Side-chain recognition between a helical minibinder and a flavodoxin family protein

The target, a flavodoxin family protein from Candidatus Faecousia sp., possibly a single domain of it: MRVLVLNASPKGEQSHTMAITRAFLSGFPEGTQTELLELRHLNIRPCTGCLGCWTKTPGRCVQRDDMGRVYAAIAAADVVVESFPLYFYGIPGTLKTLTDRCLPYTKAYGWSSRAVHELRDPAMLEKRLVLISTCWHTGIERLYAAVRTAYAEYAPGYQAIFCPQGELFAIDACRRQVSAYLADAAQAGREVAQTGRIADDTAARLARPILSDATFERITRPHWSIIDE

The starting binder, 89 residues long: GLEEKIDKIMSLAYDKEKLLENAEDVADIMEEILEELSDSDDDDDDTEELKEELKDVFLEMFNIIIKAAEDNPELQKKMKKRKKKLLKI

The two are predicted to dock like this:
């Protein structure tokens, strides 16, 4: 089994999302091959809207940049993990830029108007997409609503770990609670490797706040007080 | 107040050396916080949950102090005793 990780954190491997992503990957069988691409190190230009990947070179973008490495890595992968912090209710700009450059995977039109933007290669449906993300707050249903809406349209089998209260990962005194969360992330990895989905029980535990709102606010407040000085 | 005491404790959570340097004061303040939450007339489920979660965090801070104090057996012994006292609150 081959797993591609697209790390969209500007902090790279030191990000809290990568701690969760590594725990998730630890649930995969021994011998699993993992490739990591750090988006902050890739030169991926924005889509220009030329539509050449539909009309002139079907299935291929006309631009020659580091997106070529992403195309090759996706082609080789059975599982694609997008690892990112939540910025302004959405994926980071680098991941959005990459996502826009995925237009070549789609058709311009089906043979009827209802089939607009179907996948060009049905084998892409066999790949599994997993979103792993952190945010600072507990209201993950509201905070990730736009991400869910978008990914439901173009990756309707995706699995997700949306981790609340990511600030706790920086607090050594919370390591028991954080370690419990990471153990559940590893369990989600075992489940995705075995069945392609995160079991409902596991997903429910990963969606719960790690600490109550009252405790979380009090524990994390000094971090932000330093900034205001 | 209570919030200022919690802020003081948690500001030290980011710096192991400062936590160790202030270990006895930290223990005093932790006891004050938990005693204050125990004595609150506001005995709803939210207050009890806050107390229990803070207690778990404080106990782990004791573990950090005790480990960091391995070269100071007198302090380590004192902090183990203070940890046991905190458990009873």

The site comprised two stretches of the target. One ran from Glu167 to Gln177, with a loop (Ile171 to Cys174) leading into Arg175 and Arg176. The other ran from the loop residues Leu211 and Ser212 into a helical region bearing Thr215, Arg218, Ile219, Pro222 and His223. The binder faced them with its first and third helices and the loop residue Tyr14. Below, residues numbered up to 89 are the binder's and higher numbers are the target's. All structures and effects came from computational prediction, and none was confirmed by experiment.

1. Val57 to Ile with Met61 to Ile, compared with the starting binder, was predicted to enhance affinity. Both lay in the third helix. Ile57 kept the valine's contacts with target Ala173 and Ile219 and also reached Cys174, while Ile61 still rested on Ala173. The extra carbon at 57 plausibly filled this nonpolar patch better, although neither mutation was tested alone. This variant became the current lead.

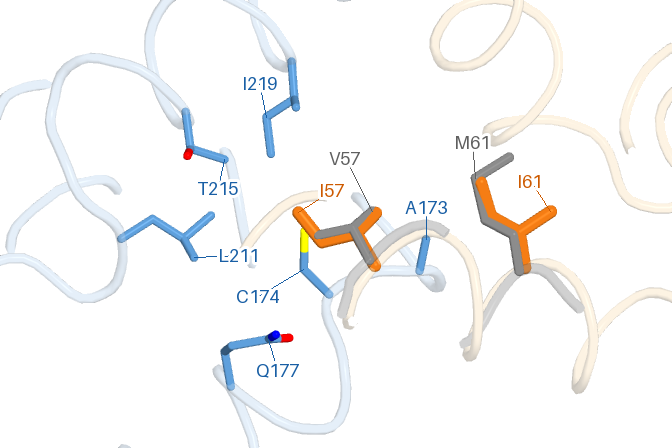
Val57 to Ile and Met61 to Ile near target Ala173, Cys174 and Ile219, with old side chains gray, new ones orange and target residues blue. The close-ups each come from a single predicted structure, whose polar contacts are dashed; some don't hold up in repeat predictions, and the text doesn't count them.

2. Following Lys18 to Ile and Glu53 to Phe, predicted binding was greatly reduced, and no reliable complex emerged. Lys18, in the second helix, had made no consistent target contact. Glu53, in the third, had lain against Leu211 and hydrogen-bonded to Thr215 and Ser212, including the serine's backbone. A phenyl ring cannot accept those bonds, making it the likelier cause.

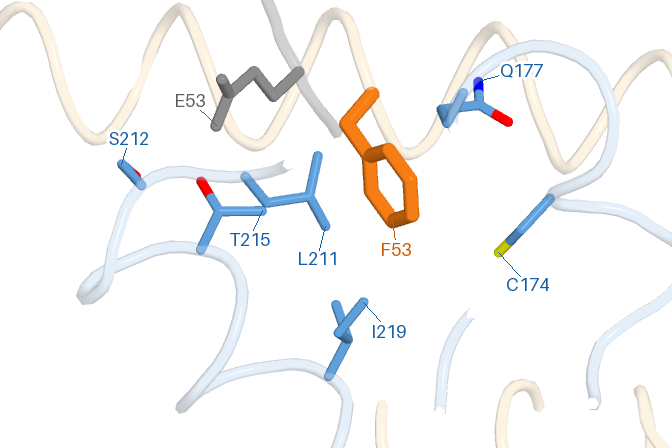
Glu53 to Phe beside target Leu211, Ser212 and Thr215.

3. The changes were Glu49 to Asp and Glu60 to Ile, and the computed verdict was strongly destabilizing for binding. The binder could not be placed with confidence. Both glutamates sat in the third helix, where Glu49 had touched target Ser212 and Glu60 had lain on Ala173 while forming a salt bridge with Arg175. Isoleucine removed that charge pairing, a probable contributor.

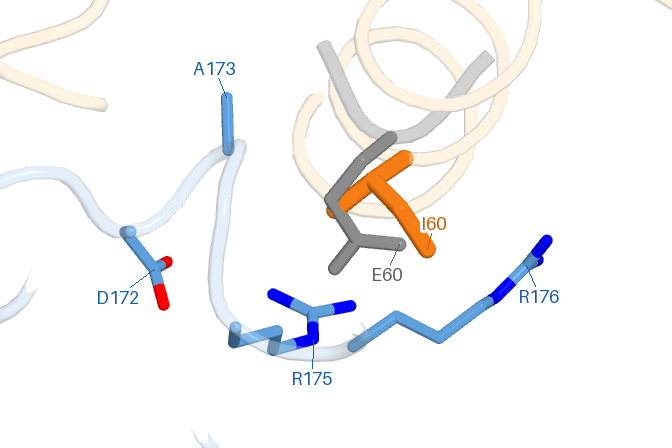
Glu60 to Ile near target Ala173, Arg175 and Arg176.

4. Glu53 to Thr with Ile57 to Asn, set against the current lead, was predicted to reduce affinity sharply, leaving the binding mode uncertain. Threonine was probably too short to reproduce the glutamate's hydrogen bonds, and asparagine put a polar amide where isoleucine had met target Ala173, Cys174 and Ile219. Either could have been responsible.

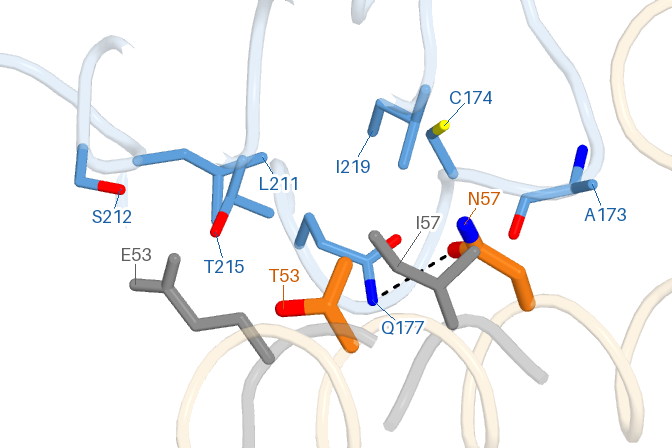
Glu53 to Thr and Ile57 to Asn among target Ala173, Cys174, Ser212, Thr215 and Ile219.

5. After Met10 to Asn, Glu53 to Gly and Ile61 to Thr, modelled binding was much weaker, with no dependable docked arrangement. Met10, in the first helix, had covered target Ile219 and Pro222, and Ile61 had covered Ala173. Both became more polar, while glycine removed the hydrogen-bonding side chain at 53 and tends to weaken helices. These effects could not be separated.

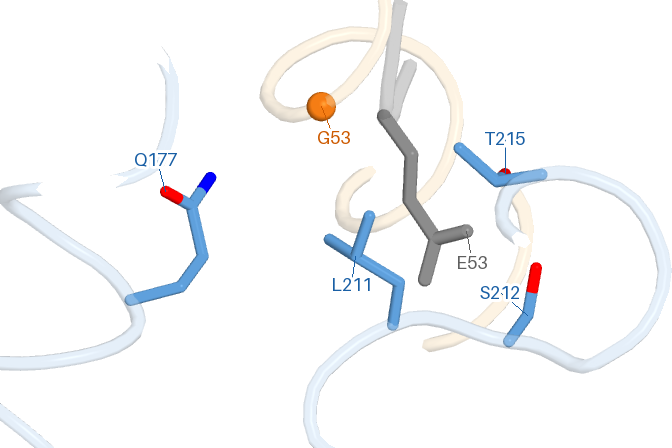
Glu53 to Gly opposite target Leu211, Ser212 and Thr215.

6. This variant combined Glu49 to Pro with Asp56 to Gln, and was computed to be strongly destabilizing for binding. Pro49 only grazed target Thr215, and the contact with Ser212 was gone. Gln56, in the third helix, brushed Gln177 where aspartate had formed a salt bridge with Arg176. Contacts of binder Asp7 with Arg221 and Ile64 with Ala173 also disappeared. Proline may have disturbed the helix, compounding the lost charge pair.

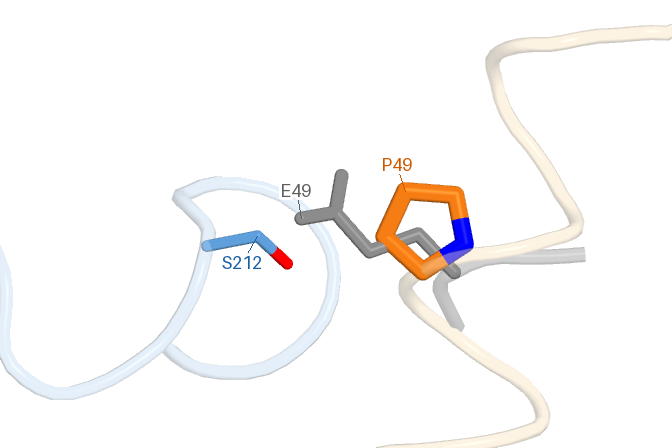
Glu49 to Pro next to target Ser212.

7. Glu49 to Lys with Glu53 to Asp was predicted to reduce affinity relative to the current lead. Lys49 only skimmed target Ser212 and Thr215. Asp53 kept hydrogen bonds to both residues but lost the one to the Ser212 backbone, and binder Asp7 ceased packing against Arg221. The setback was milder than in the preceding variants at 53, suggesting that a shorter carboxylate did part of the glutamate's job.

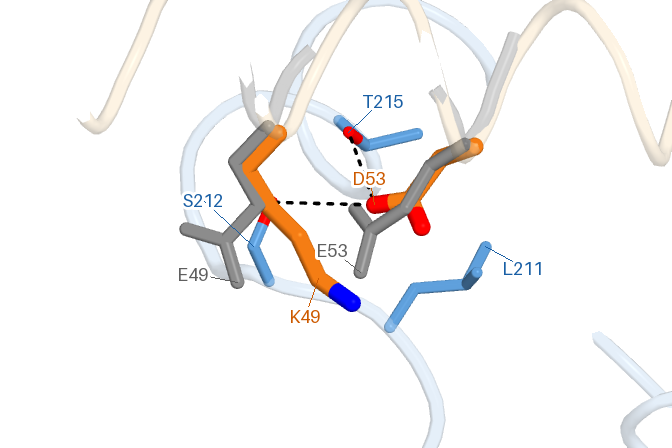
Glu53 to Asp and Glu49 to Lys by target Leu211, Ser212 and Thr215.

8. Following Ser11 to Thr and Tyr14 to Trp, predicted binding was essentially unaltered. Position 11, in the first helix, stayed in marginal contact with target Pro222. In the lead, Tyr14 had rested on Ile171, and the larger indole added Ala170 and His223. The broader contact brought no evident benefit, and neither mutation was kept.

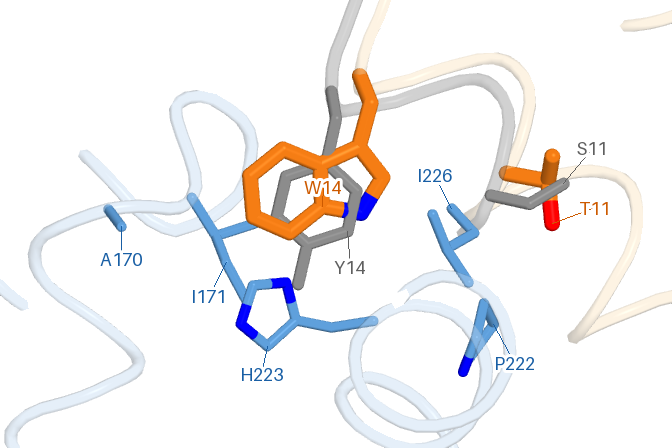
Tyr14 to Trp and Ser11 to Thr near target Ala170, Ile171, Pro222 and His223.

9. The mutations were Tyr14 to Phe and Asp56 to Tyr, and the modelled effect on binding was destabilizing. Phe14 retained target Ile171 and added His223. Tyr56 lay against Arg176 but could not form a salt bridge, and binder Ile64 lost Ala173. The missing charge was a plausible cause, although removal of the hydroxyl at 14 may also have mattered.

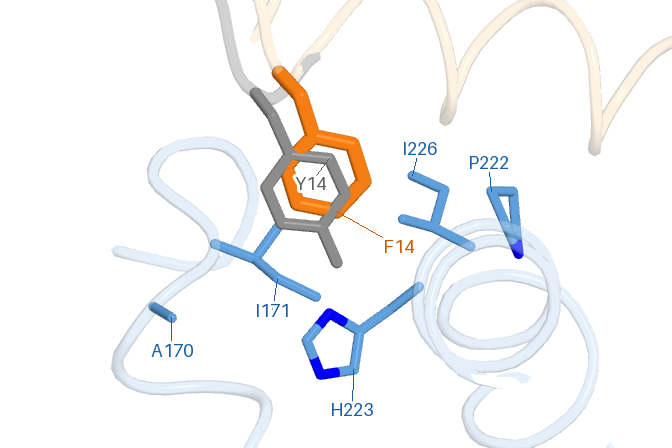
Tyr14 to Phe beside target Ile171 and His223.

10. Lys18 to Asn with Ile57 to Trp, compared with the current lead, was predicted to reduce affinity severely, and the model found no convincing complex. Since Lys18 had made no regular contact, suspicion fell on the tryptophan, probably too bulky for the space among target Ala173, Cys174 and Ile219.

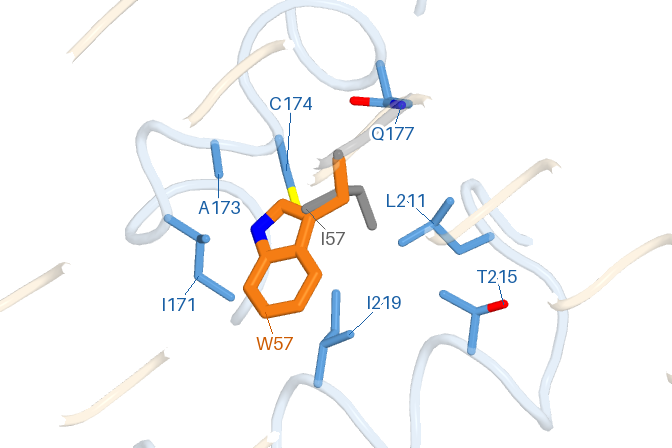
Ile57 to Trp, superimposed on the earlier design's pose, among target Ala173, Cys174, Leu211 and Ile219.

11. With Asp56 to Asn and Glu60 to Phe, computed binding fell steeply and the binder's position became uncertain. The mutations neutralized the partners of target Arg176 and Arg175, respectively. Neither an amide nor a phenyl ring can form a salt bridge, so the result was consistent with a need for negative charge opposite these arginines.

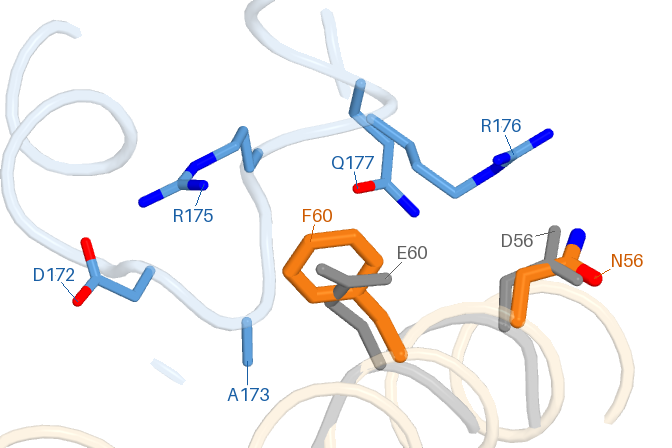
Glu60 to Phe and Asp56 to Asn facing target Arg175 and Arg176.

12. This variant carried Glu53 to Leu and Ile57 to Met, and the prediction was strongly destabilizing for binding. Met57 touched the same target residues as isoleucine. Leu53 packed against Gln177, Thr215 and Ile219, but every hydrogen bond from this position vanished. Nearby, binder Glu49 lost Ser212 and Leu50 lost Thr215, while Asp7 shifted its packing from Arg221 to Pro222. Nonpolar contact apparently could not replace the polar anchor.

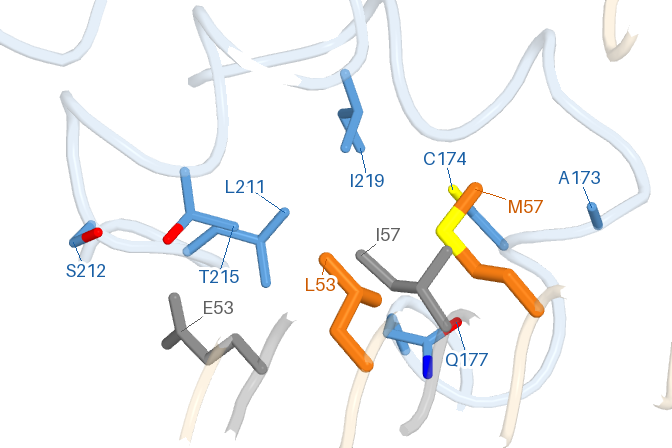
Glu53 to Leu and Ile57 to Met among target Cys174, Gln177, Ser212, Thr215 and Ile219.

13. Leu54 to Tyr with Glu60 to Asp was predicted to reduce affinity far below that of the current lead, with no trustworthy placement of the binder. Leu54, in the third helix, had only lightly met target Thr215 and Ile219, and a tyrosine there may have crowded the interface. Aspartate preserved the charge at 60 but may have fallen short of Arg175.

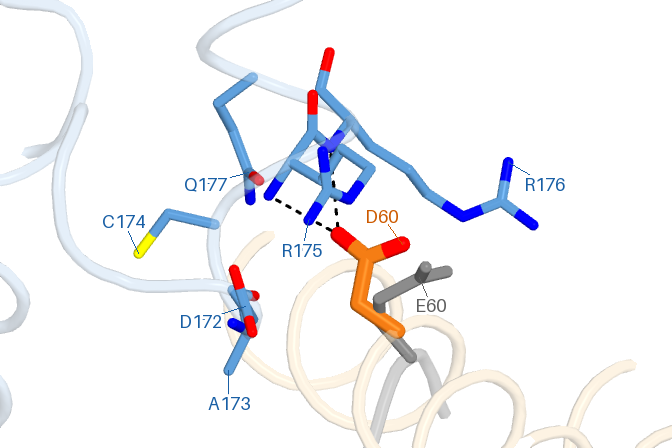
Glu60 to Asp near target Ala173, Arg175 and Arg176.

14. Following Asp7 to Glu and Lys67 to Glu, predicted binding was enhanced. In the first helix, position 7 gave up its salt bridge with target Arg221 and merely brushed Pro222. In the third, Lys67 had lacked a steady partner, whereas Glu67 formed a salt bridge with Arg175, joining Glu60. The charge reversal was the more natural explanation, though it was not isolated. Both mutations passed into the current lead.

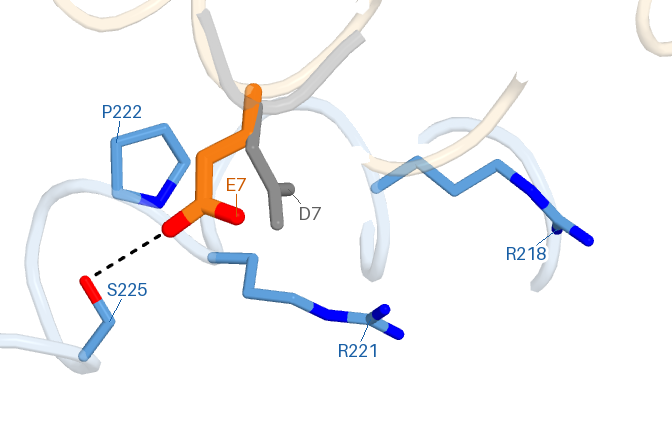
Asp7 to Glu near target Arg218, Arg221 and Pro222.

15. The changes were Glu49 to Tyr and Glu60 to Phe, and the computed verdict was strongly destabilizing for binding. No well-defined complex was obtained. Glu49 had touched target Ser212, while Glu60 had packed against Ala173, Arg175 and Arg176 and paired with Arg175. If the lost charge at 60 was responsible, Glu67 could not stand in for it.

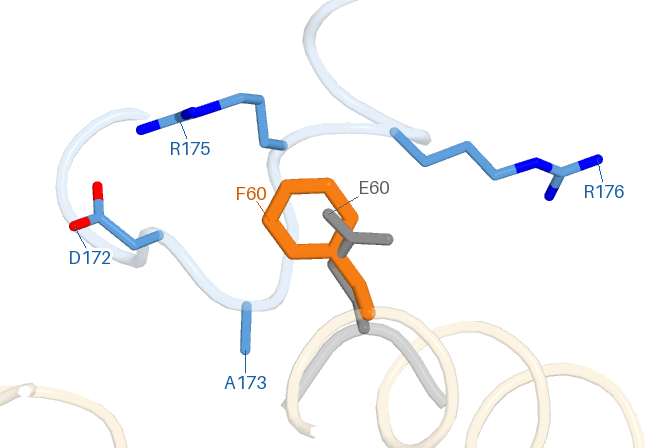
Glu60 to Phe opposite target Asp172, Ala173, Arg175 and Arg176.

16. Ile6 to Leu, Asp56 to Ile and Ile57 to Leu, compared with the current lead, were predicted to reduce affinity greatly. Leu6, in the first helix, still met target Arg218, and Leu57 still met Cys174 and Ile219. Position 56, only loosely engaged in this lead, lost its light contact with Arg176. Elsewhere, binder Met10 lost Pro222 and Ile64 lost Ala173. These modest changes did not readily explain so large a decline.

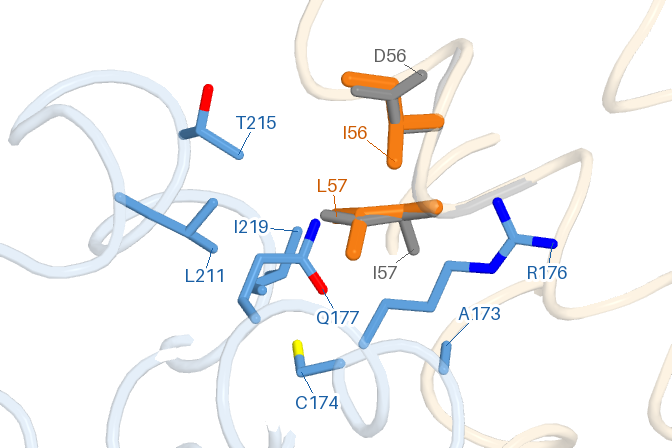
Ile57 to Leu and Asp56 to Ile near target Cys174, Arg176, Gln177 and Ile219.

17. After Glu3 to Ser, Ile6 to Met and Asp56 to Phe, modelled binding was reduced. Glu3, in the first helix, had formed a salt bridge with target Arg218, whereas serine made no lasting contact. Met6 preserved the packing against Arg218, and Phe56 only grazed Gln177. Removing acids from beside target arginines was the likely cost.

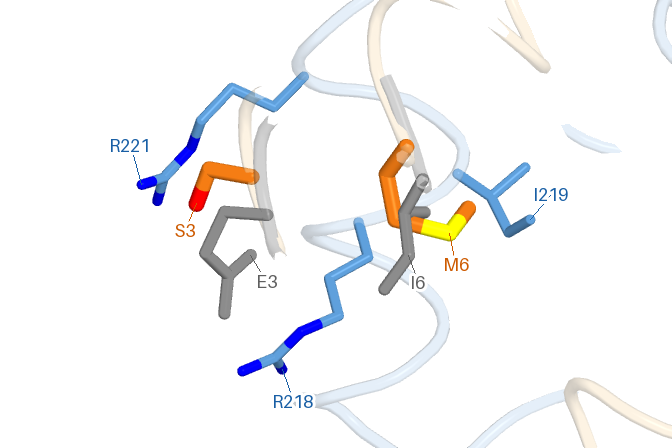
Ile6 to Met and Glu3 to Ser by target Arg218 and Arg221.

18. This variant combined Met10 to Phe, Leu50 to Val and Phe58 to Leu, and was computed to be stabilizing for binding. Phe10 covered target Ile219 and Pro222 as methionine had, perhaps more snugly with its rigid ring. In the third helix, Val50 loosened the contacts with Thr215 and Arg218, and position 58 remained without a steady target partner. Binder Tyr14 gained packing and a hydrogen bond with Glu167, while Glu3 stopped packing against Arg218 and Glu49 against Ser212. No single mutation could be credited, and all three were kept.

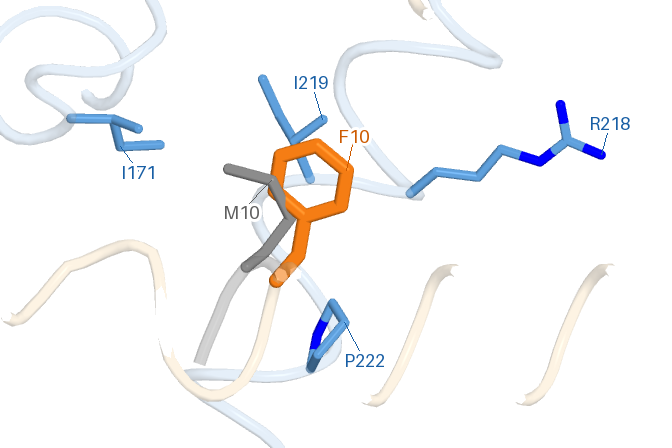
Met10 to Phe near target Ile171, Ile219 and Pro222.

Variant 18 was the best design overall, with a confidently modelled interface and predicted binding far better than at the start. It carried the mutations of variants 1, 14 and 18.

Its sequence: GLEEKIEKIFSLAYDKEKLLENAEDVADIMEEILEELSDSDDDDDDTEEVKEELKDILLEIFNIIIEAAEDNPELQKKMKKRKKKLLKI

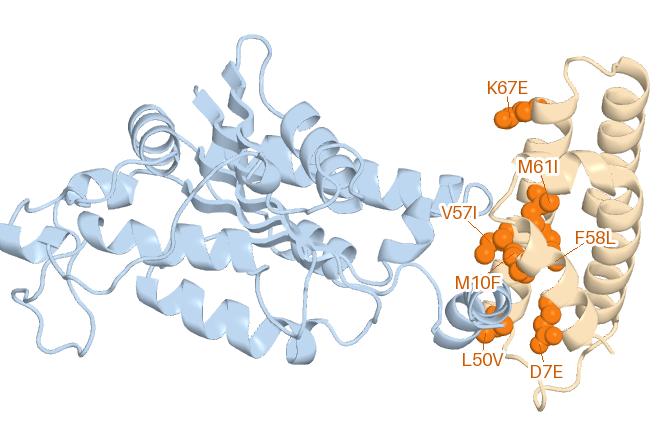
The final complex, with the target pale blue, the binder pale orange and side chains that differ from the start shown as orange spheres.

The predictions favored a nonpolar center with well-placed acids around it, although every inference came from combined mutations. At the center, they favored isoleucine at binder position 57, against target Ala173, Cys174, Leu211 and Ile219, with Ile61 and Ile64 covering Ala173. Phenylalanine at 10 suited Ile219 and Pro222. Position 14 accommodated a large aromatic residue over Ile171 and His223, with tyrosine also offering a hydrogen bond to Glu167.

Among polar positions, the predictions favored a full-length glutamate at 53, for hydrogen bonds to target Ser212 and Thr215, and another at 60, facing Arg175. Further acids complemented the target's arginines: binder Glu67 paired with Arg175, Asp56 with Arg176, and Glu3 and Asp46 with Arg218.

They disfavored shortening Glu53 or Glu60, trading interface acids for neutral or hydrophobic residues, and replacing Ile57 with anything polar, bulkier or differently branched. Every variant altering Glu49 also fared worse, though each carried another suspect mutation. Added hydrophobic contact was not enough in itself, and the model preferred designs that kept the hydrogen bonds at 53 and the charge pairs with Arg175.